# Mutations in a nanobody designed against an Undibacterium DUF2251 protein

The target is a DUF2251 domain-containing protein from Undibacterium.

Target sequence: MNEPLFLTEYHATSHRNVVVVDEGSSVWCYLTEPNGDNPIADCWLLNTIEAPENLDDFGSSESAPPATRRYVSDAAKRALPSEESIKFLWSKDGESVAVYIGQELLGFIAHNIPRGFSTNLREEGPFGSPLDRELFSMLFM

Starting nanobody (VHH), numbered sequentially along the chain: QVQLQESGGGLVQAGGSLRLSCAASGSTISGKMMTWYRQAPGKQREWVATMRSANSIAYASSVEGRFTLSRDNAKNTVYLQMNSLKPEDTAVYYCNLYTGGASYWGQGTQVTVSS

All structures and outcomes described here are computed predictions, and binding has not been measured.

## Design 1: Ser103→Leu

The first mutation is Ser103→Leu, and the predicted verdict is a large loss. In the starting binder, Ser103 in CDR3 rests against target Leu55, and their backbones share a hydrogen bond. With leucine, the binder has no reliable placement on the target. Leucine has the same backbone groups, so the difficulty may lie in fitting its branched side chain where the chains run close together.

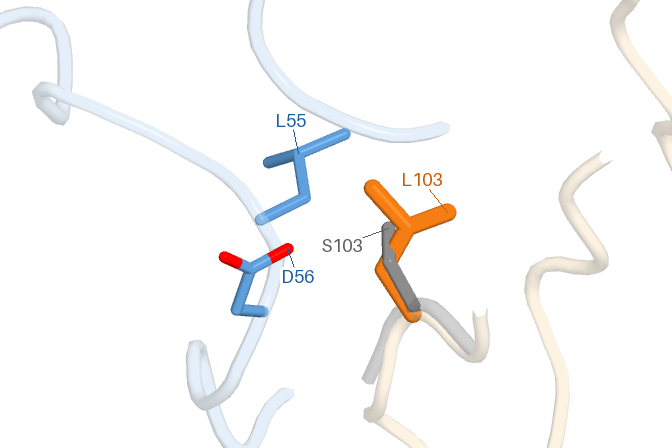
Ser103→Leu overlaid on the earlier pose, with the old side chain in gray, the new one in orange and target Leu55 and Asp56 in blue. Throughout, dashed lines are the polar contacts of just the one model drawn; the description keeps to bonds found in a majority of the models.

## Design 2: Arg52→Ile

After Arg52→Ile, the predicted affinity is lower than that of the starting design. Binder Arg52, in CDR2, lies against target Asp42, forms a salt bridge with it and donates a hydrogen bond to the backbone of target Pro126. The mutant complex is too uncertain for contacts to be assigned. Isoleucine has neither a charge nor a side-chain donor, which probably accounts for the loss.

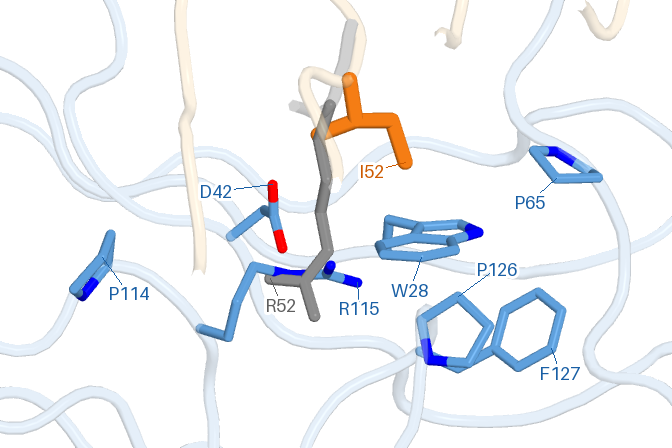
Arg52→Ile with nearby target residues, including Trp28, Asp42 and Pro126.

## Design 3: Arg52→Asp

Compared with the starting design, Arg52→Asp produces much looser predicted binding. No dependable pose emerges. Aspartate cannot replace the arginine's bonds to target Asp42 and Pro126, and it would bring a second negative charge close to Asp42. That repulsion may explain why it fares worse than the uncharged isoleucine.

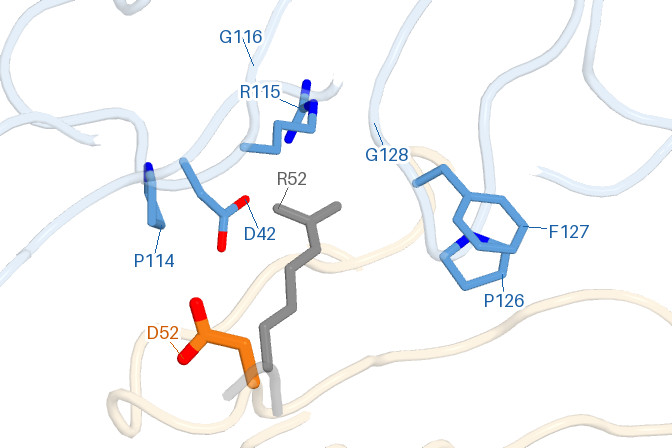
Arg52→Asp overlaid on the earlier pose, near target Asp42, Arg115 and Pro126.

## Design 4: Met33→Val

For Met33→Val, the computed verdict is a large loss against the starting design. Binder Met33, in CDR1, nestles against target Pro65 and Pro126, which belong to separate loops. The valine variant cannot be positioned with confidence. Methionine is long and flexible, whereas valine, although also nonpolar, may be too short to reach both proline rings.

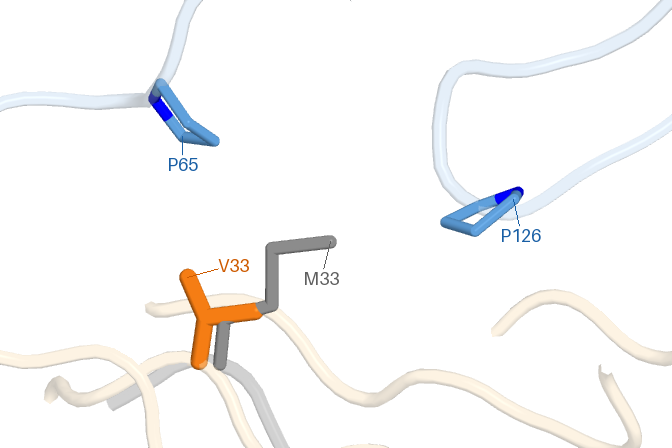
Met33→Val with target Pro65 and Pro126.

## Design 5: Ile57→Asn

After Ile57→Asn, the expected affinity is about the same, and the starting design is retained. Either side chain at this CDR2 position only grazes target Pro114, so its polarity appears to matter little. The neighboring binder Ser56 loses its hydrogen bond to target Asp42 without evident cost, suggesting that this bond contributes little.

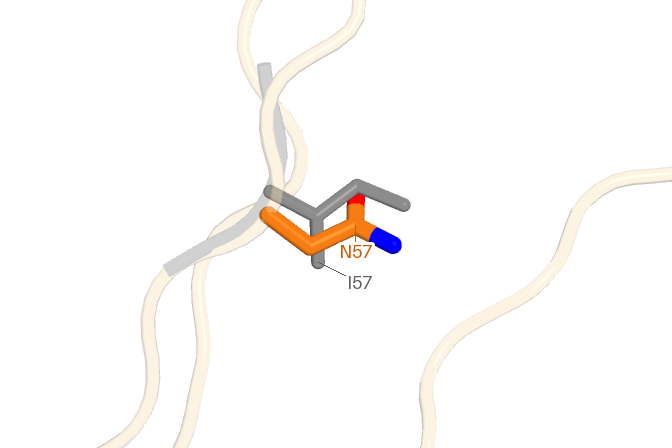
Ile57→Asn, with no target residue near enough to be drawn.

## Design 6: Ser103→Ala

Relative to the starting design, Ser103→Ala gives looser modelled binding. The pose becomes uncertain, so the packing and backbone hydrogen bond with target Leu55 can no longer be confirmed. Alanine removes only the hydroxyl group, which means that crowding cannot be the whole explanation at this position. Serine may help through both its polarity and its small size, consistent with alanine costing less than leucine.

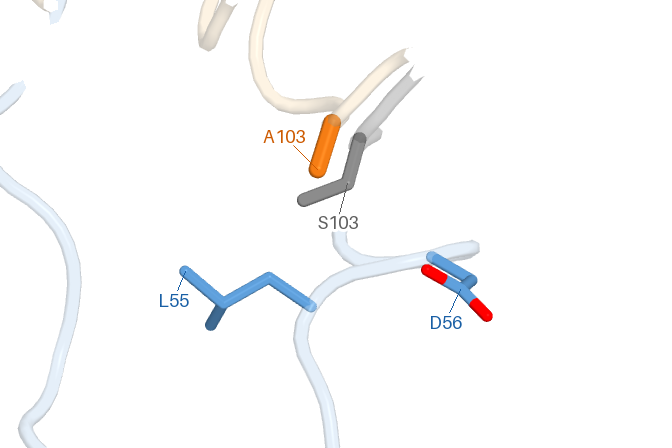
Ser103→Ala beside target Leu55 and Asp56.

## Design 7: Ser103→Arg

Ser103→Arg is assessed as a large predicted loss against the starting design. The serine's close approach to target Leu55 gives way to an unresolved binding mode. Arginine might seem a natural partner for the nearby target Asp56, but no such benefit appears. As with leucine, a large side chain may be hard to accommodate beside the paired backbones.

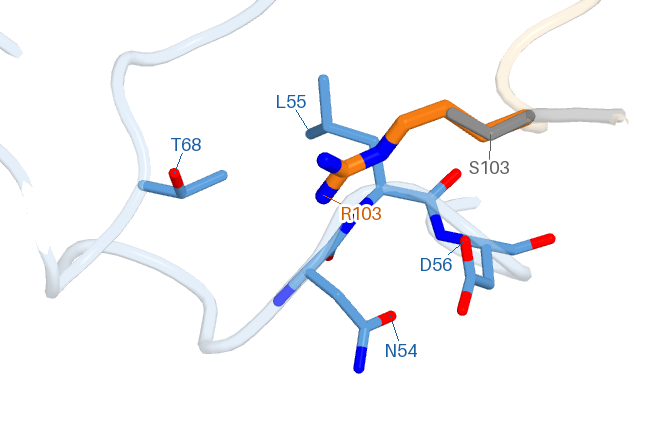
Ser103→Arg overlaid on the earlier pose, with target Asn54, Leu55, Asp56 and Thr68.

## Design 8: Gly101→Gln

After Gly101→Gln, the computed affinity is essentially unchanged, and the mutation is not kept. Binder Gly101, in CDR3, makes main-chain hydrogen bonds with target Phe58, Gly59 and Ser60. Glutamine instead leans against target Ser61. Meanwhile, binder Gly100 gains a backbone-to-backbone hydrogen bond with target Glu62, and binder Ser103 gains a hydrogen bond to target Asp56. The loop appears to exchange one set of contacts for another of similar value.

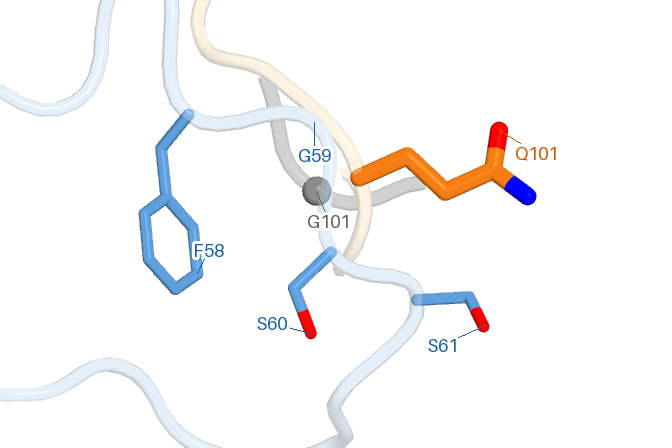
Gly101→Gln alongside target Phe58, Gly59, Ser60 and Ser61.

## Design 9: Ala58→Tyr

Compared with the starting design, Ala58→Tyr produces much tighter predicted binding. Alanine at this CDR2 position contacts only target Arg115. Tyrosine keeps that contact and extends to target Pro126 and Gly128. An aromatic ring offers a broad face for arginine and proline to lie against, and covering more of this surface is the likely source of the gain. This variant becomes the best design so far, and Tyr58 is carried forward.

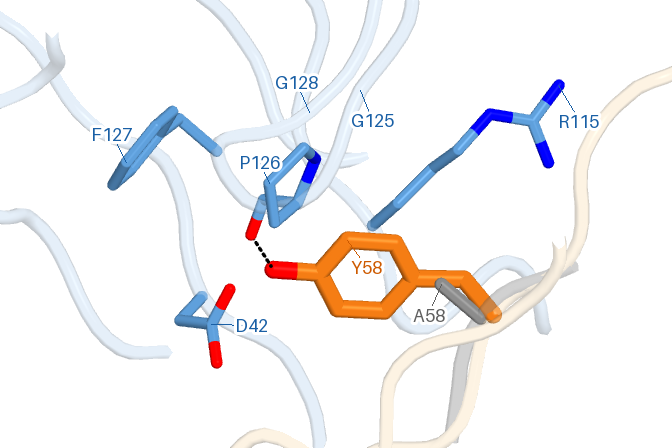
Ala58→Tyr with surrounding target residues, including Arg115, Pro126 and Gly128.

## Design 10: Ser53→Pro

For Ser53→Pro, the predicted verdict is a large loss against the best design so far. Binder Ser53, in CDR2, has no persistent contact with the target, and the proline variant yields no trustworthy pose, so direct contacts do not explain the result. Proline restricts the backbone and removes its amide hydrogen, which could distort the loop that presents binder Arg52.

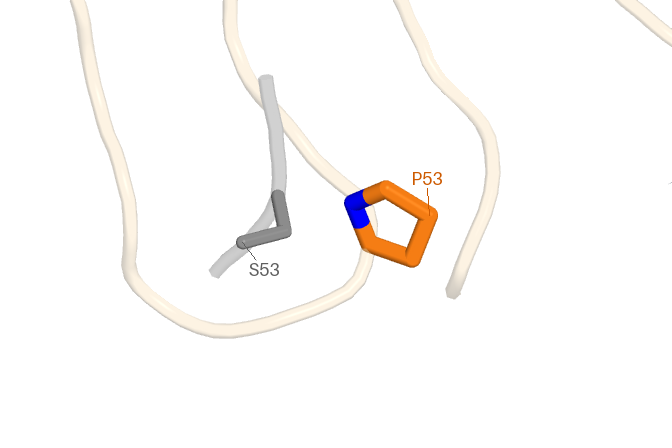
Ser53→Pro, with no target residue close enough to appear.

## Design 11: Ile57→Arg

After Ile57→Arg, the modelled affinity roughly matches that of the best design so far, and isoleucine stays. Arginine, like isoleucine, merely brushes target Pro114. Together with the asparagine variant, this suggests that binder position 57 is peripheral and accepts nonpolar, polar or positively charged side chains.

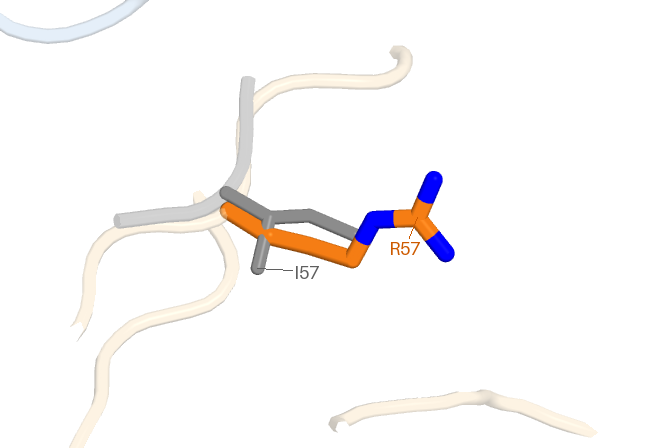
Ile57→Arg, with no target residue within drawing distance.

## Design 12: Met33→Asn

Set against the best design so far, Met33→Asn gives looser predicted binding. Methionine contacts both target Pro65 and Pro126, whereas asparagine keeps only a marginal contact with Pro65. A short polar amide is a poor match for these nonpolar rings. Because valine also loses, the position appears to need reach as well as hydrophobic character.

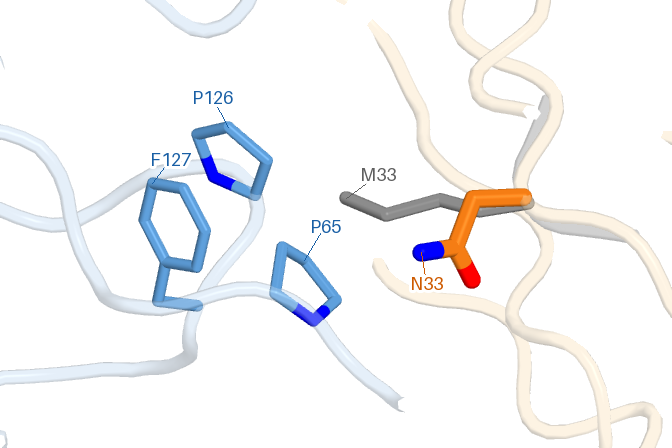
Met33→Asn with target Pro65, Pro126 and Phe127.

## Design 13: Ser56→Asp

Ser56→Asp registers as a large computed loss against the best design so far. Binder Ser56, in CDR2, forms a hydrogen bond with target Asp42, and the mutant has no well-defined position on the target. That bond disappears harmlessly in the Ile57→Asn design, so the added charge is the more likely cause. As with Arg52→Asp, the mutation would place a carboxylate near that of target Asp42.

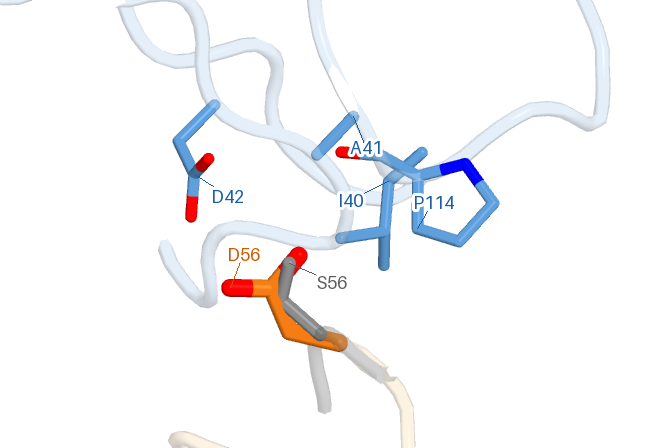
Ser56→Asp overlaid on the earlier pose, with target Ile40, Ala41, Asp42 and Pro114.

## Design 14: Thr50→Tyr

After Thr50→Tyr, the predicted affinity is far below that of the best design so far. Binder Thr50, in CDR2, sits against target Pro126, and with tyrosine the arrangement of the complex is uncertain. Binder Met33, Trp47 and Tyr58 already gather around this proline, so there may be no room for another aromatic ring.

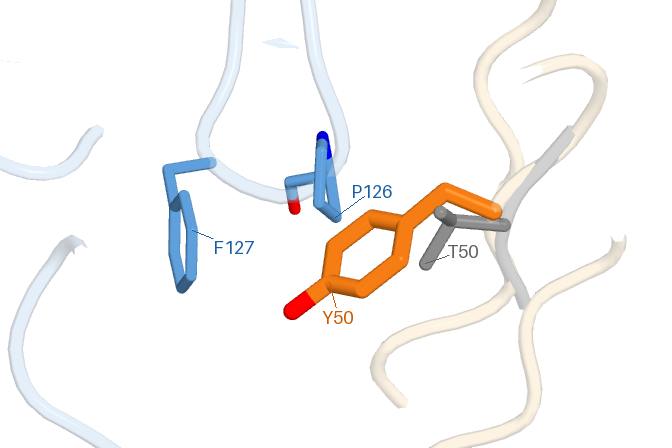
Thr50→Tyr overlaid on the earlier pose, beside target Pro126 and Phe127.

## Design 15: Tyr98→Ile

Compared with the best design so far, Tyr98→Ile produces much looser modelled binding. Binder Tyr98, in CDR3, lies against both target Leu55 and Pro65. No contacts can be read reliably for isoleucine. It preserves hydrophobicity but lacks the length and flat ring of tyrosine, which are probably needed to span these two residues.

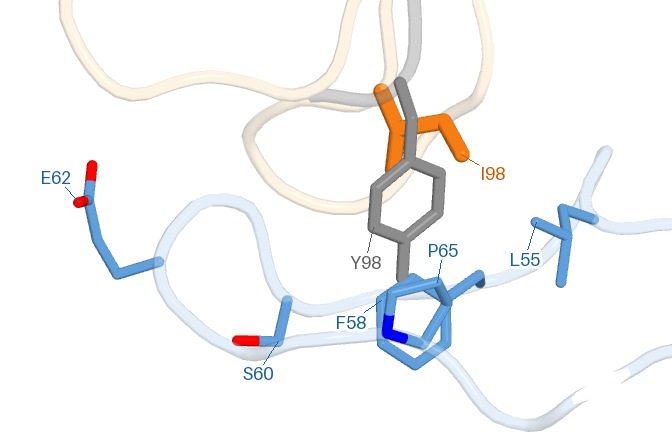
Tyr98→Ile among target Leu55, Phe58, Ser60, Glu62 and Pro65.

## Design 16: Ser103→Arg with Tyr58 present

Ser103→Arg is now evaluated in the binder carrying Tyr58, and the predicted verdict is again a large loss. Serine still packs against target Leu55 and pairs with its backbone, while arginine again leaves the pose in doubt. The added packing in CDR2 apparently cannot offset this disturbance in CDR3.

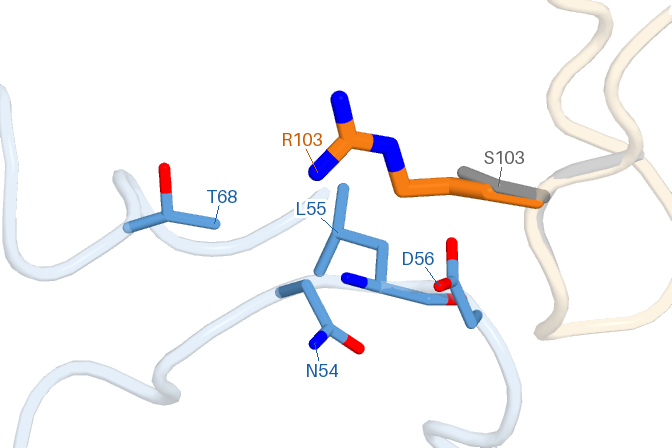
Ser103→Arg superposed on the earlier pose, near target Asn54, Leu55, Asp56 and Thr68.

## Design 17: Ser56→Ile

After Ser56→Ile, the predicted affinity is much higher than that of the best design so far. The serine's hydrogen bond to target Asp42 is replaced by packing against target Pro39, Ile40, Ala41, Asp42 and Pro114. Elsewhere, binder Arg52 gains a hydrogen bond to target Tyr30, and binder Tyr59 gains a backbone hydrogen bond to target Arg115.

Apart from Asp42, this target patch is largely nonpolar. Covering it with an uncharged, branched side chain appears to be worth more than the original hydrogen bond, a reading that also fits the poor result with aspartate. Ile56 is carried forward alongside Tyr58.

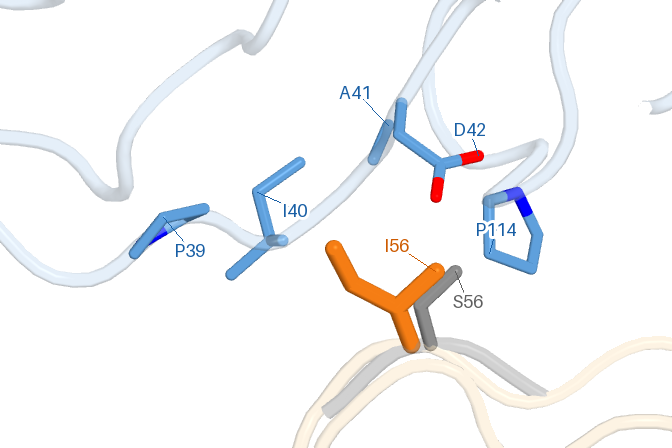
Ser56→Ile with target Pro39, Ile40, Ala41, Asp42 and Pro114.

## Design 18: Tyr98→Asp

Relative to the best design so far, Tyr98→Asp gives much looser computed binding. Tyrosine contacts target Leu55 and Pro65 and forms a hydrogen bond with the backbone of target Ser61. The mutant adopts a different pose, in which binder Asp98 hydrogen-bonds to target Tyr71 and touches target Pro126. These contacts evidently do not compensate and, as with isoleucine, the result suggests that the aromatic ring helps hold the original arrangement.

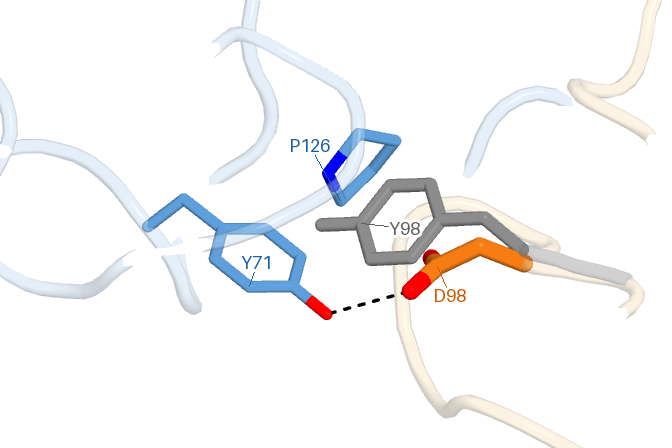
Tyr98→Asp, with the old binder overlaid on the new pose and target Tyr71 and Pro126 drawn.

## Final design: Ser56→Ile and Ala58→Tyr

The best design overall is design 17, which carries Ser56→Ile and Ala58→Tyr and is predicted to bind much more tightly than the starting nanobody.

Final sequence: QVQLQESGGGLVQAGGSLRLSCAASGSTISGKMMTWYRQAPGKQREWVATMRSANIIYYASSVEGRFTLSRDNAKNTVYLQMNSLKPEDTAVYYCNLYTGGASYWGQGTQVTVSS

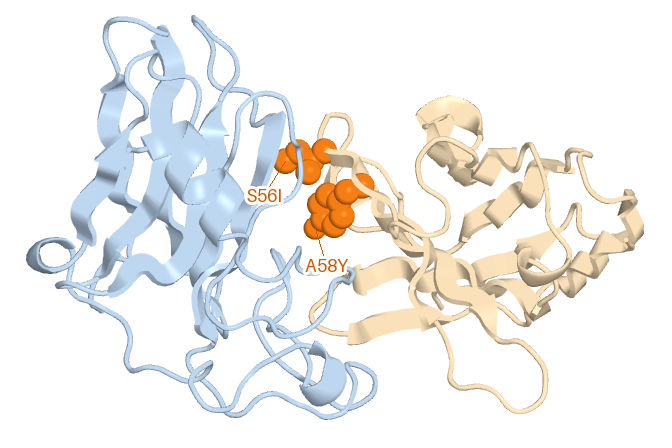
The final complex, with the target in pale blue, the binder in pale orange and the side chains introduced by Ser56→Ile and Ala58→Tyr as orange spheres.

## What the predictions favor against this target

The predictions favor a binder that covers the target's proline-bearing loops with nonpolar and aromatic side chains while offering a positive charge to target Asp42. In CDR2, this means a branched hydrophobic residue at position 56, against target Pro39 to Asp42 and Pro114, and tyrosine at position 58, which in the final complex lies against target Arg115 and Pro126 and hydrogen-bonds to the Pro126 backbone. Binder Arg52 supplies the salt bridge and also contacts target Trp28 and Tyr30.

In the other binder loops, the preferred residues are a long, flexible Met33 against target Pro65 and Pro126, an aromatic Tyr98 across target Leu55 and Pro65, and a small, polar Ser103 beside target Leu55. The framework also makes modelled contacts, although no mutation tests them: binder Trp47 covers target Glu124 to Pro126, and binder Arg45, Ser61 and Trp105 form hydrogen bonds with target Arg70, Glu124 and Asp56, respectively.

Binder positions 57 and 101 tolerate the substitutions tried, without predicted benefit. The predictions disfavor negative charge at binder positions 52 and 56, removal of the positive charge at 52, shorter side chains at 33 and 98, a bulky ring at 50, proline at 53, and replacement of Ser103, especially by a large residue.